The binder covered a largely helical surface of the Flavobacteriales Clp protease protein ClpS, where aromatic and aliphatic side chains lay among polar and charged ones, bordered by a strand. The starting design, a 63-residue minibinder, met this surface mainly through its first two helices. Every structure and binding effect described here was predicted by computation, not measured.

Target sequence: MSMNPEIDVLEEVLTVEETVDKKDLIVFNDDVNSFDHVINSLIKVCKHKPIQAEQCTFIVHYKGKCQVKRGDYEQLEPMCVALHDRGISAEIQ

Starting design: MSRKERRKLKIFILKISFKDLIEILEEFKNGEMSKEELKEALEDWIRVMKTVMAPTAEELLAQ

Predicted complex (target, then binder):
């Protein structure tokens, strides 16, 4: 039970907004690409800060996949194509 | 990957994740980020952390 009603309201609002028209760009692990290649690709394609790209690359290694960007399909599709052009396994889900 | 290697990797990822959070908060403190941008950055950070903290299939089945 929440002791803070402001936190309850924030959780409700965030939940509603996250369900509308948003998709995730997911990068999958493979045995071909070096860590540096994936890191640099996330910076260039998904506009990650270096720390974000490093984090996601290690999560891909740890969990087998990582969401790297959230947005509308029209925003994600060119990123997904660019990652594929770089030899990186990715999907919009 | 061995249990020891997975634990070391998780700890390393958590360290990187806290560094990222510190950078987000510093950007806001320094006026480099709007309130709306902070909200989005924190939501993204939380979403990624849920992935990191979720148990693996191996952890759920065996431990």
């Amino acid at each position: 039970m929440s002791m803070n009603p402001e936190i309850d309201v924030l959780e409700e609002v965030l939940t509603v907004e996250e369900t509308v028209d948003k998709k995730d760009l997911i990068v999958f692990n493979d045995d071909v690409n070096s860590f540096d290649h994936v890191i640099n690709s996330l910076i260039k394609v998904c506009k990650h800060k270096p720390i974000q790209a490093e984090q996601c690359t290690f999560i891909v290694h740890y969990k087998g996949k990582c969401q790297v960007k959230r947005g509308d399909y029209e925003q994600l599709e060119p990123m997904c194509v660019a990652l594929h052009d770089r030899g990186i396994s990715a999907e919009i889900q | 990957m061995s249990r020891k290697e997975r634990r070391k990797l998780k700890i390393f990822i958590l360290k990187i994740s806290f560094k990222d959070l510190i950078e987000i908060l510093e950007e806001f403190k320094n006026g480099e980020m709007s309130k709306e941008e902070l909200k989005e950055a924190l939501e993204d950070w939380i979403r990624v952390m849920k992935t990191v903290m979720a148990p693996t299939a191996e952890e759920l089945l065996a431990q």

Each mutant was made from, and compared with, the best design so far, called the incumbent. Swap positions always refer to the binder.

## Mutant 1

The swaps were T to S at position 56, a loop site resting against target K63, and E to D at position 59, which grazed target Y62 from helix 3. The pair was predicted to be affinity-enhancing and was kept. S56 only brushed target K63, and D59 lay lightly against target Y62 and K63. These faint contacts did not explain the gain.

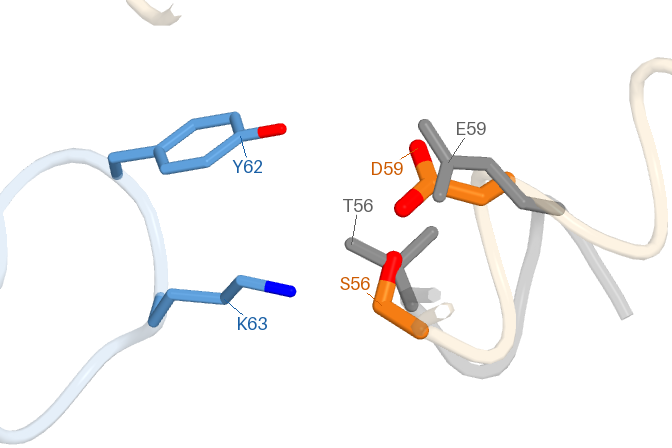
T to S at position 56 and E to D at position 59 beside target Y62 and K63, with old side chains gray, new ones orange and target residues blue. Only one of the repeated predictions is pictured each time, with dashes for its possible hydrogen bonds; the text follows the consensus of the predictions, so the two can differ.

## Mutant 2

I to S at position 24 (helix 1) accompanied T to D at position 51 (helix 2); the old residues grazed target K49 and K63, respectively. In this binder, the pair reduced predicted binding and was dropped. D51 made a backbone hydrogen bond to target K63, but losing the hydrophobic isoleucine may have weakened the binder's own packing.

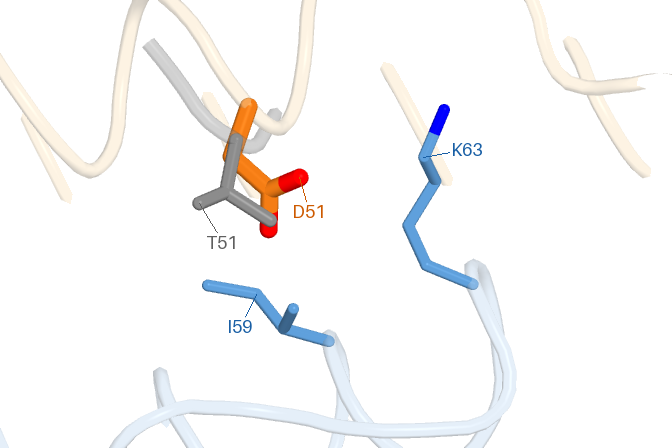
T to D at position 51, with target I59 and K63.

## Mutant 3

S to M at position 17 replaced a helix 1 serine hydrogen-bonded to target Q55. The mutant showed improved computed binding and became the incumbent. Methionine packed against target Q55, while binder D20 and T51 gained hydrogen bonds to target Q55 and Q67, respectively. The longer side chain probably buried more surface while a neighbor took over the polar role.

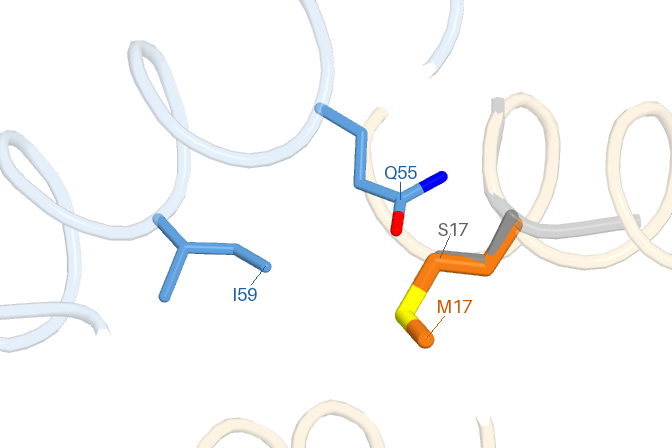
S to M at position 17, with target Q55 and I59.

## Mutant 4

V to N at position 48 changed a helix 2 residue that skimmed target Q55, I59, C66 and Q67. Against the incumbent, predicted binding was stronger, and the swap was retained. Asparagine hydrogen-bonded to target Q55 and packed against I59, apparently outweighing losses that included the salt bridge from binder D20 to target K49.

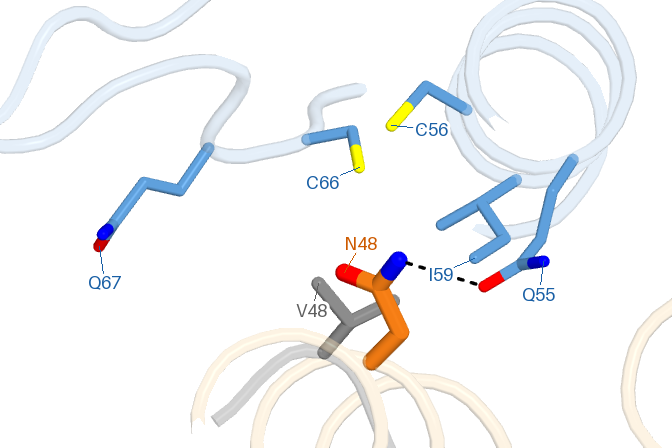
V to N at position 48, with target Q55, I59 and Q67.

## Mutant 5

M to F at position 1 was combined with V to E at position 52. The terminal methionine had rested on target H61, and the helix 2 valine on target I59. The result was a far looser binder in prediction and was discarded. Its placement was too uncertain to assign contacts. A carboxylate against isoleucine could be costly, but neither swap was isolated.

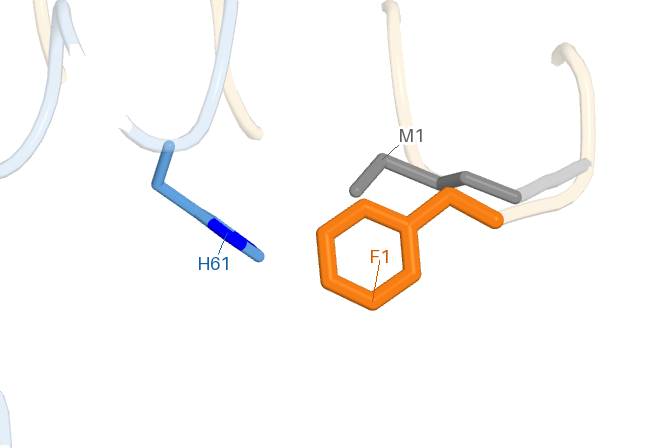
M to F at position 1 near target H61, with the mutant laid onto the earlier design's pose.

## Mutant 6

K to R at position 35 altered a helix 2 residue with no persistent target contact. In silico, affinity was on par with the incumbent, which stayed. Arginine also found no steady partner, consistent with a charge-preserving swap outside the interface.

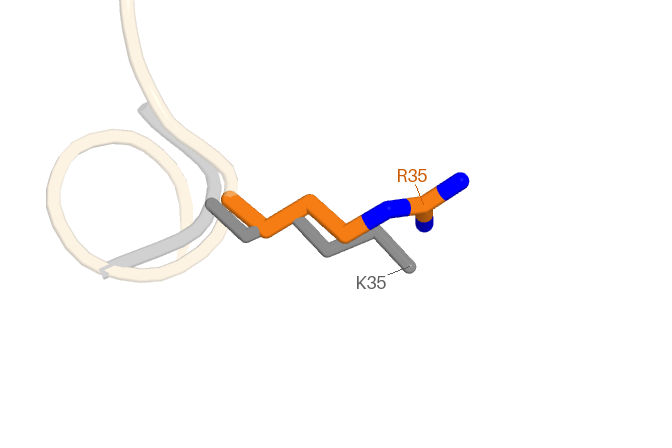
K to R at position 35, with no target residue close enough to draw.

## Mutant 7

K to E at position 10 reversed the charge of a helix 1 residue lying against target Y62. The swap was predicted to be affinity-lowering and was dropped. Glutamate still touched the tyrosine, but lysine's longer chain and positive charge may suit an aromatic ring better.

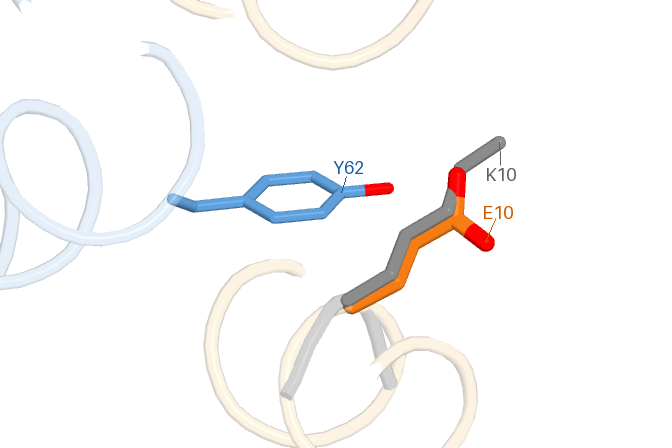
K to E at position 10, with target Y62.

## Mutant 8

M to L at position 1 came with E to Y at position 58 (helix 3). The methionine had leaned on target H61, and the glutamate had grazed target Y62. Together they sharply reduced modelled binding and were discarded. Neither new residue held a steady contact, the binder shifted, and binder R6 lost its packing and hydrogen bond with target Y62. That rearrangement probably mattered, whichever swap caused it.

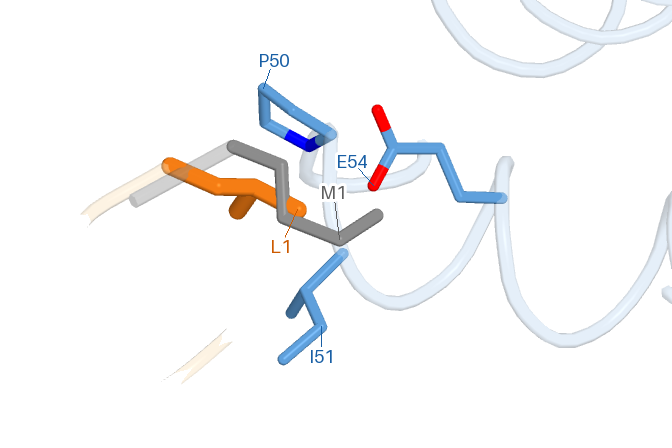
M to L at position 1 near target P50, I51 and E54, with the old binder laid onto the new pose.

## Mutant 9

I to T at position 16 shortened a helix 1 side chain nestled against target E54 and Q55. The mutant showed reduced predicted binding and was not kept. Threonine made a backbone hydrogen bond to target Q55, while binder N48 lost its bond to that glutamine. The site seemed to favor a larger nonpolar residue.

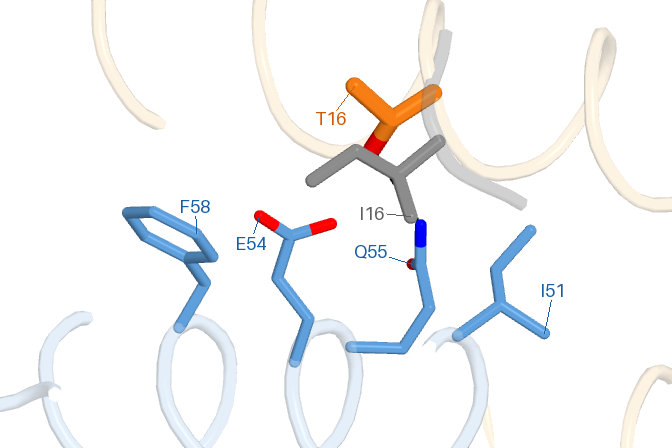
I to T at position 16, with target I51, E54, Q55 and F58.

## Mutant 10

D to N at position 20 (helix 1) joined A to M at position 54 (a loop). The aspartate had touched target I51 and hydrogen-bonded to Q55; the alanine had a backbone hydrogen bond to target K63. Versus the incumbent, computed binding was stronger, and both were carried forward. Those contacts persisted, binder I16 and E23 regained target I51, and I16 also reached target F58. A neutral amide may sit better beside isoleucine, although credit could not be assigned to either swap.

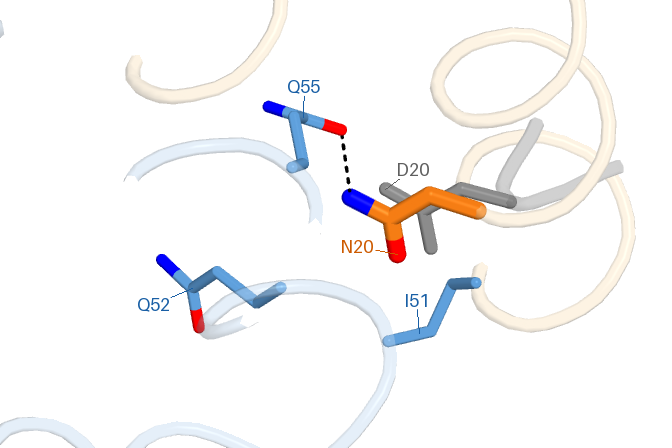
D to N at position 20, with target I51, Q52 and Q55.

## Mutant 11

I to L at position 16 was paired with R to E at position 47 (helix 2). The isoleucine had contacted target I51, E54, Q55 and F58; the arginine had abutted the like-charged target R70. The resulting binder was predicted to be about as tight as the incumbent, which remained. Leucine lost only target F58, and glutamate rested on target Q67. Removing the repulsion brought no evident gain, unless the swaps offset each other.

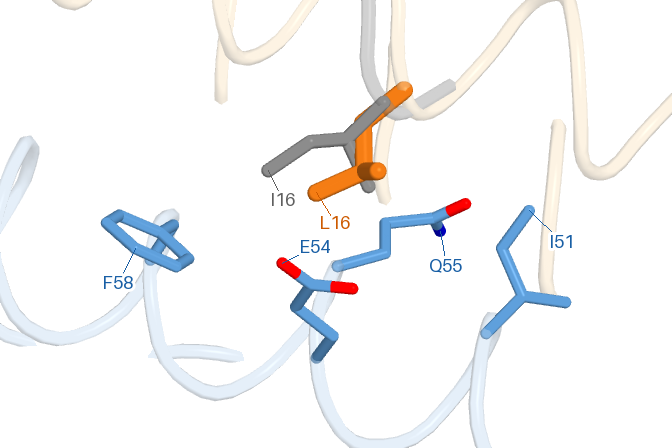
I to L at position 16, with target I51, E54, Q55 and F58.

## Mutant 12

N to L at position 48 replaced the asparagine that touched target I59 and hydrogen-bonded to Q55 and the Q67 backbone. In silico, affinity declined, so asparagine stayed. The similarly sized leucine kept the packing but made neither bond, suggesting that the amide's polarity mattered.

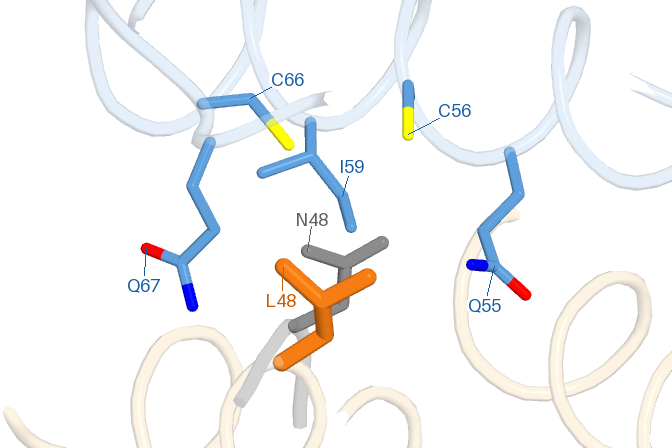
N to L at position 48, with target Q55, I59 and Q67.

## Mutant 13

V to W at position 52 enlarged a residue that contacted target I59 and had a backbone hydrogen bond to K63. The swap was computed to be strongly affinity-lowering and was rejected. Tryptophan kept that bond but lay against target Y62 and K63 instead, and binder R6 lost its hold on the tyrosine. The bulky ring probably crowded this site.

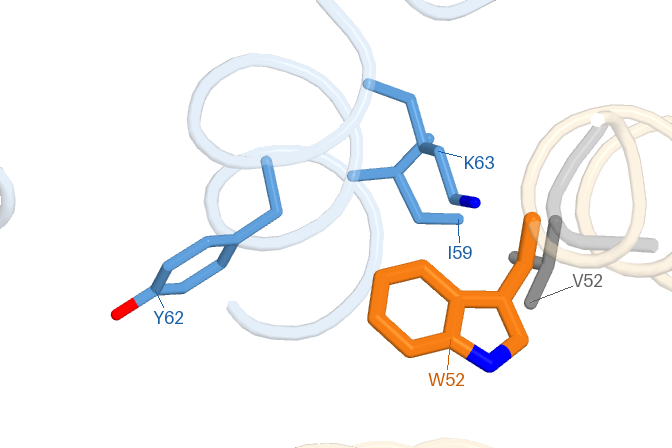
V to W at position 52, with target I59, Y62 and K63.

## Mutant 14

D to R at position 44 reversed a helix 2 charge in faint contact with target Q52. In this binder, the swap scarcely altered predicted binding and was not adopted. Arginine reached target V68 but approached the positive K69, so packing and repulsion may have cancelled.

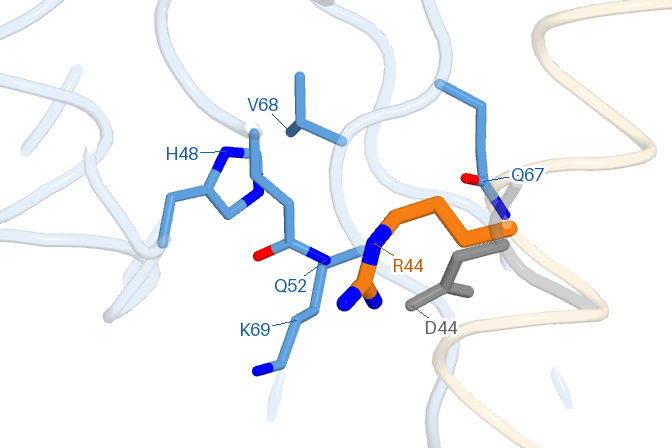
D to R at position 44, with target Q52, V68 and K69.

## Mutant 15

M to R at position 54 revisited the loop residue with a backbone hydrogen bond to target K63. The mutant showed essentially unchanged modelled binding, and methionine stayed. The bond appeared with alanine, methionine and arginine alike, suggesting that the side chain mattered little.

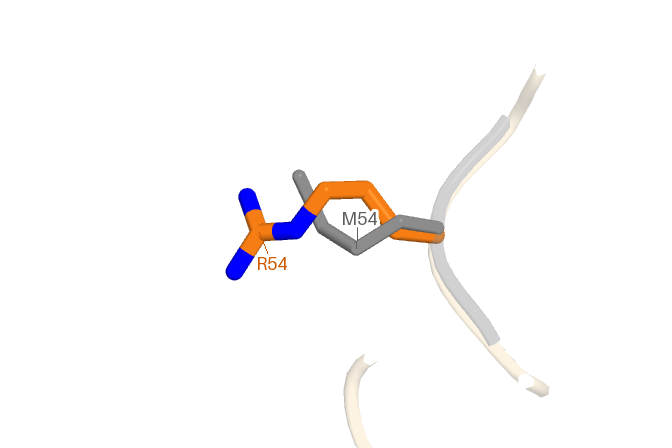
M to R at position 54, with no target residue close enough to draw.

## Mutant 16

N to H at position 20 accompanied S to D at position 56. The asparagine had engaged target I51 and Q55, and the serine had brushed target K63. Against the incumbent, predicted binding was about equivalent, and neither swap was kept. Histidine retained the hydrogen bond and added packing against target Q52 and Q55, while aspartate formed a salt bridge with target K63. Binder E58 lost contact with that lysine, perhaps offsetting these additions.

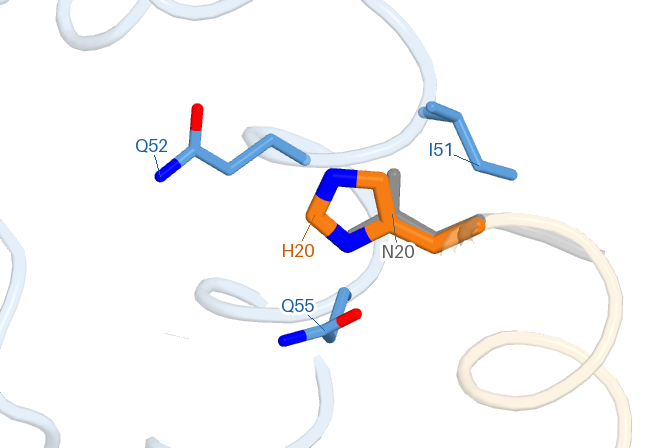
N to H at position 20, with target I51, Q52 and Q55.

## Mutant 17

E to L at position 23 removed a helix 1 charge resting against target I51. The resulting binder was expected to be about as tight as the incumbent, which stood. Leucine made the same contact, so extra hydrophobicity apparently offered little here.

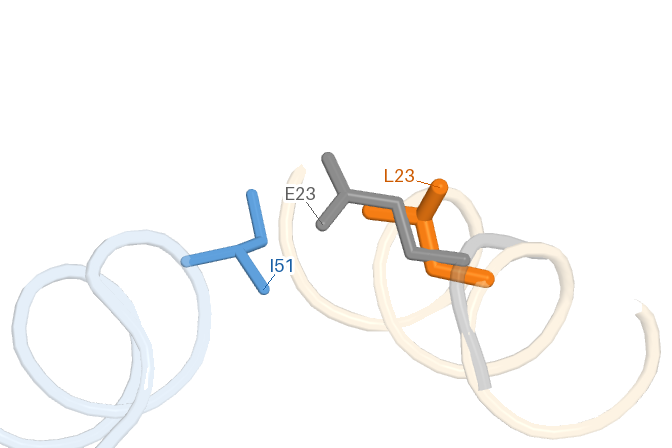
E to L at position 23, with target I51.

## Mutant 18

L to S at position 9 and E to D at position 27 both lay in helix 1. The leucine had packed against target H61 and Y62; the glutamate had formed a salt bridge with target K49. In silico, affinity fell far below the incumbent's, and both were dropped. Aspartate kept the bridge, but serine touched only target Y62, from which binder R6 disengaged. Lost hydrophobic bulk was the likelier cause, though it was not tested alone.

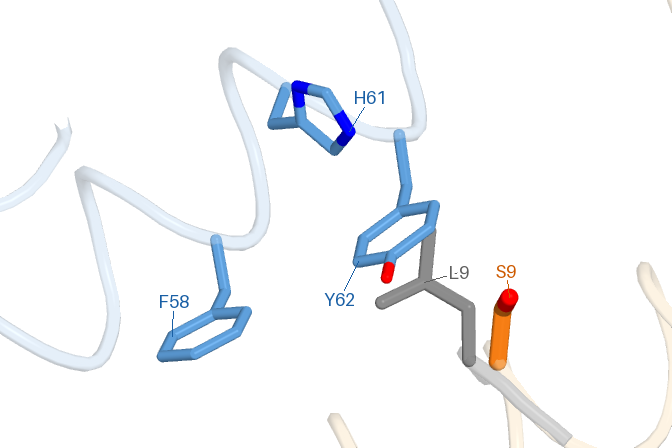
L to S at position 9, with target F58, H61 and Y62.

## Mutant 19

R to M at position 6 (helix 1) came with N to Q at position 20. The arginine had lain against target Y62 and hydrogen-bonded to its backbone; the asparagine had engaged target I51 and Q55. The pair was predicted to be strongly affinity-lowering and was discarded. Methionine kept only the packing. Glutamine preserved its predecessor's contacts, but binder N48 lost both hydrogen bonds. These missing polar links plausibly explained the decline, though either swap could have contributed.

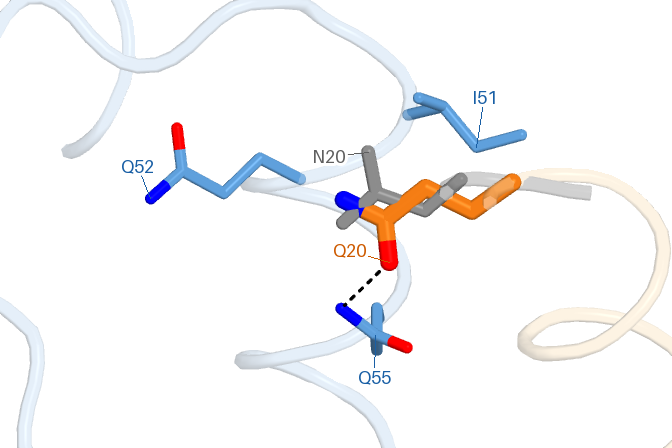
N to Q at position 20, with target I51, Q52 and Q55.

## The final design

The overall best was mutant 10, with a confidently modelled interface and far better predicted binding than the start. It differed from the starting design in carrying M17, N20, N48, M54, S56 and D59.

Final sequence: MSRKERRKLKIFILKIMFKNLIEILEEFKNGEMSKEELKEALEDWIRNMKTVMMPSAEDLLAQ

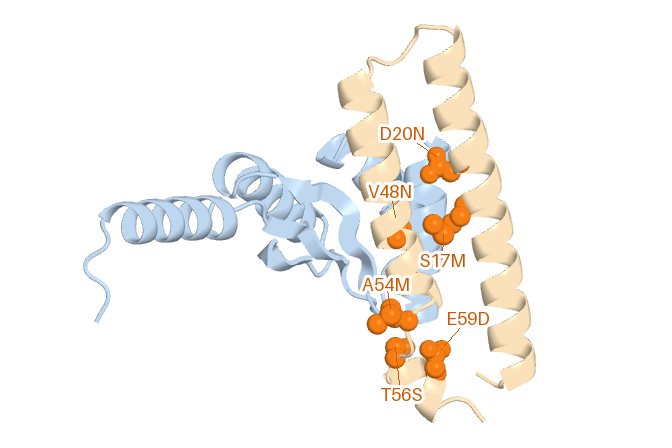
The final complex, with the target pale blue, the binder pale orange and side chains that differ from the start as orange spheres.

## What the predictions favored

The predictions favored hydrophobic cover over target F58, I59, H61 and Y62, supplied by binder L9, a compact V52, and F12 and I13, the last two never varied. Positive side chains at binder positions 6 and 10 appeared to suit target Y62. Around target Q55, the preference was for methionine at binder position 17, a sizeable aliphatic residue at 16 and a hydrogen-bonding amide at 48, perhaps with a neutral polar residue at 20. Binder positions 23, 35, 44 and 54 tolerated the single swaps tried.

The predictions argued against bulk, and possibly charge, at position 52, an acid at 10, small polar residues at 16 and probably 9, and a nonpolar residue at 48. Every mutant that broke the hydrogen bond between binder R6 and the target Y62 backbone was predicted to bind far more weakly.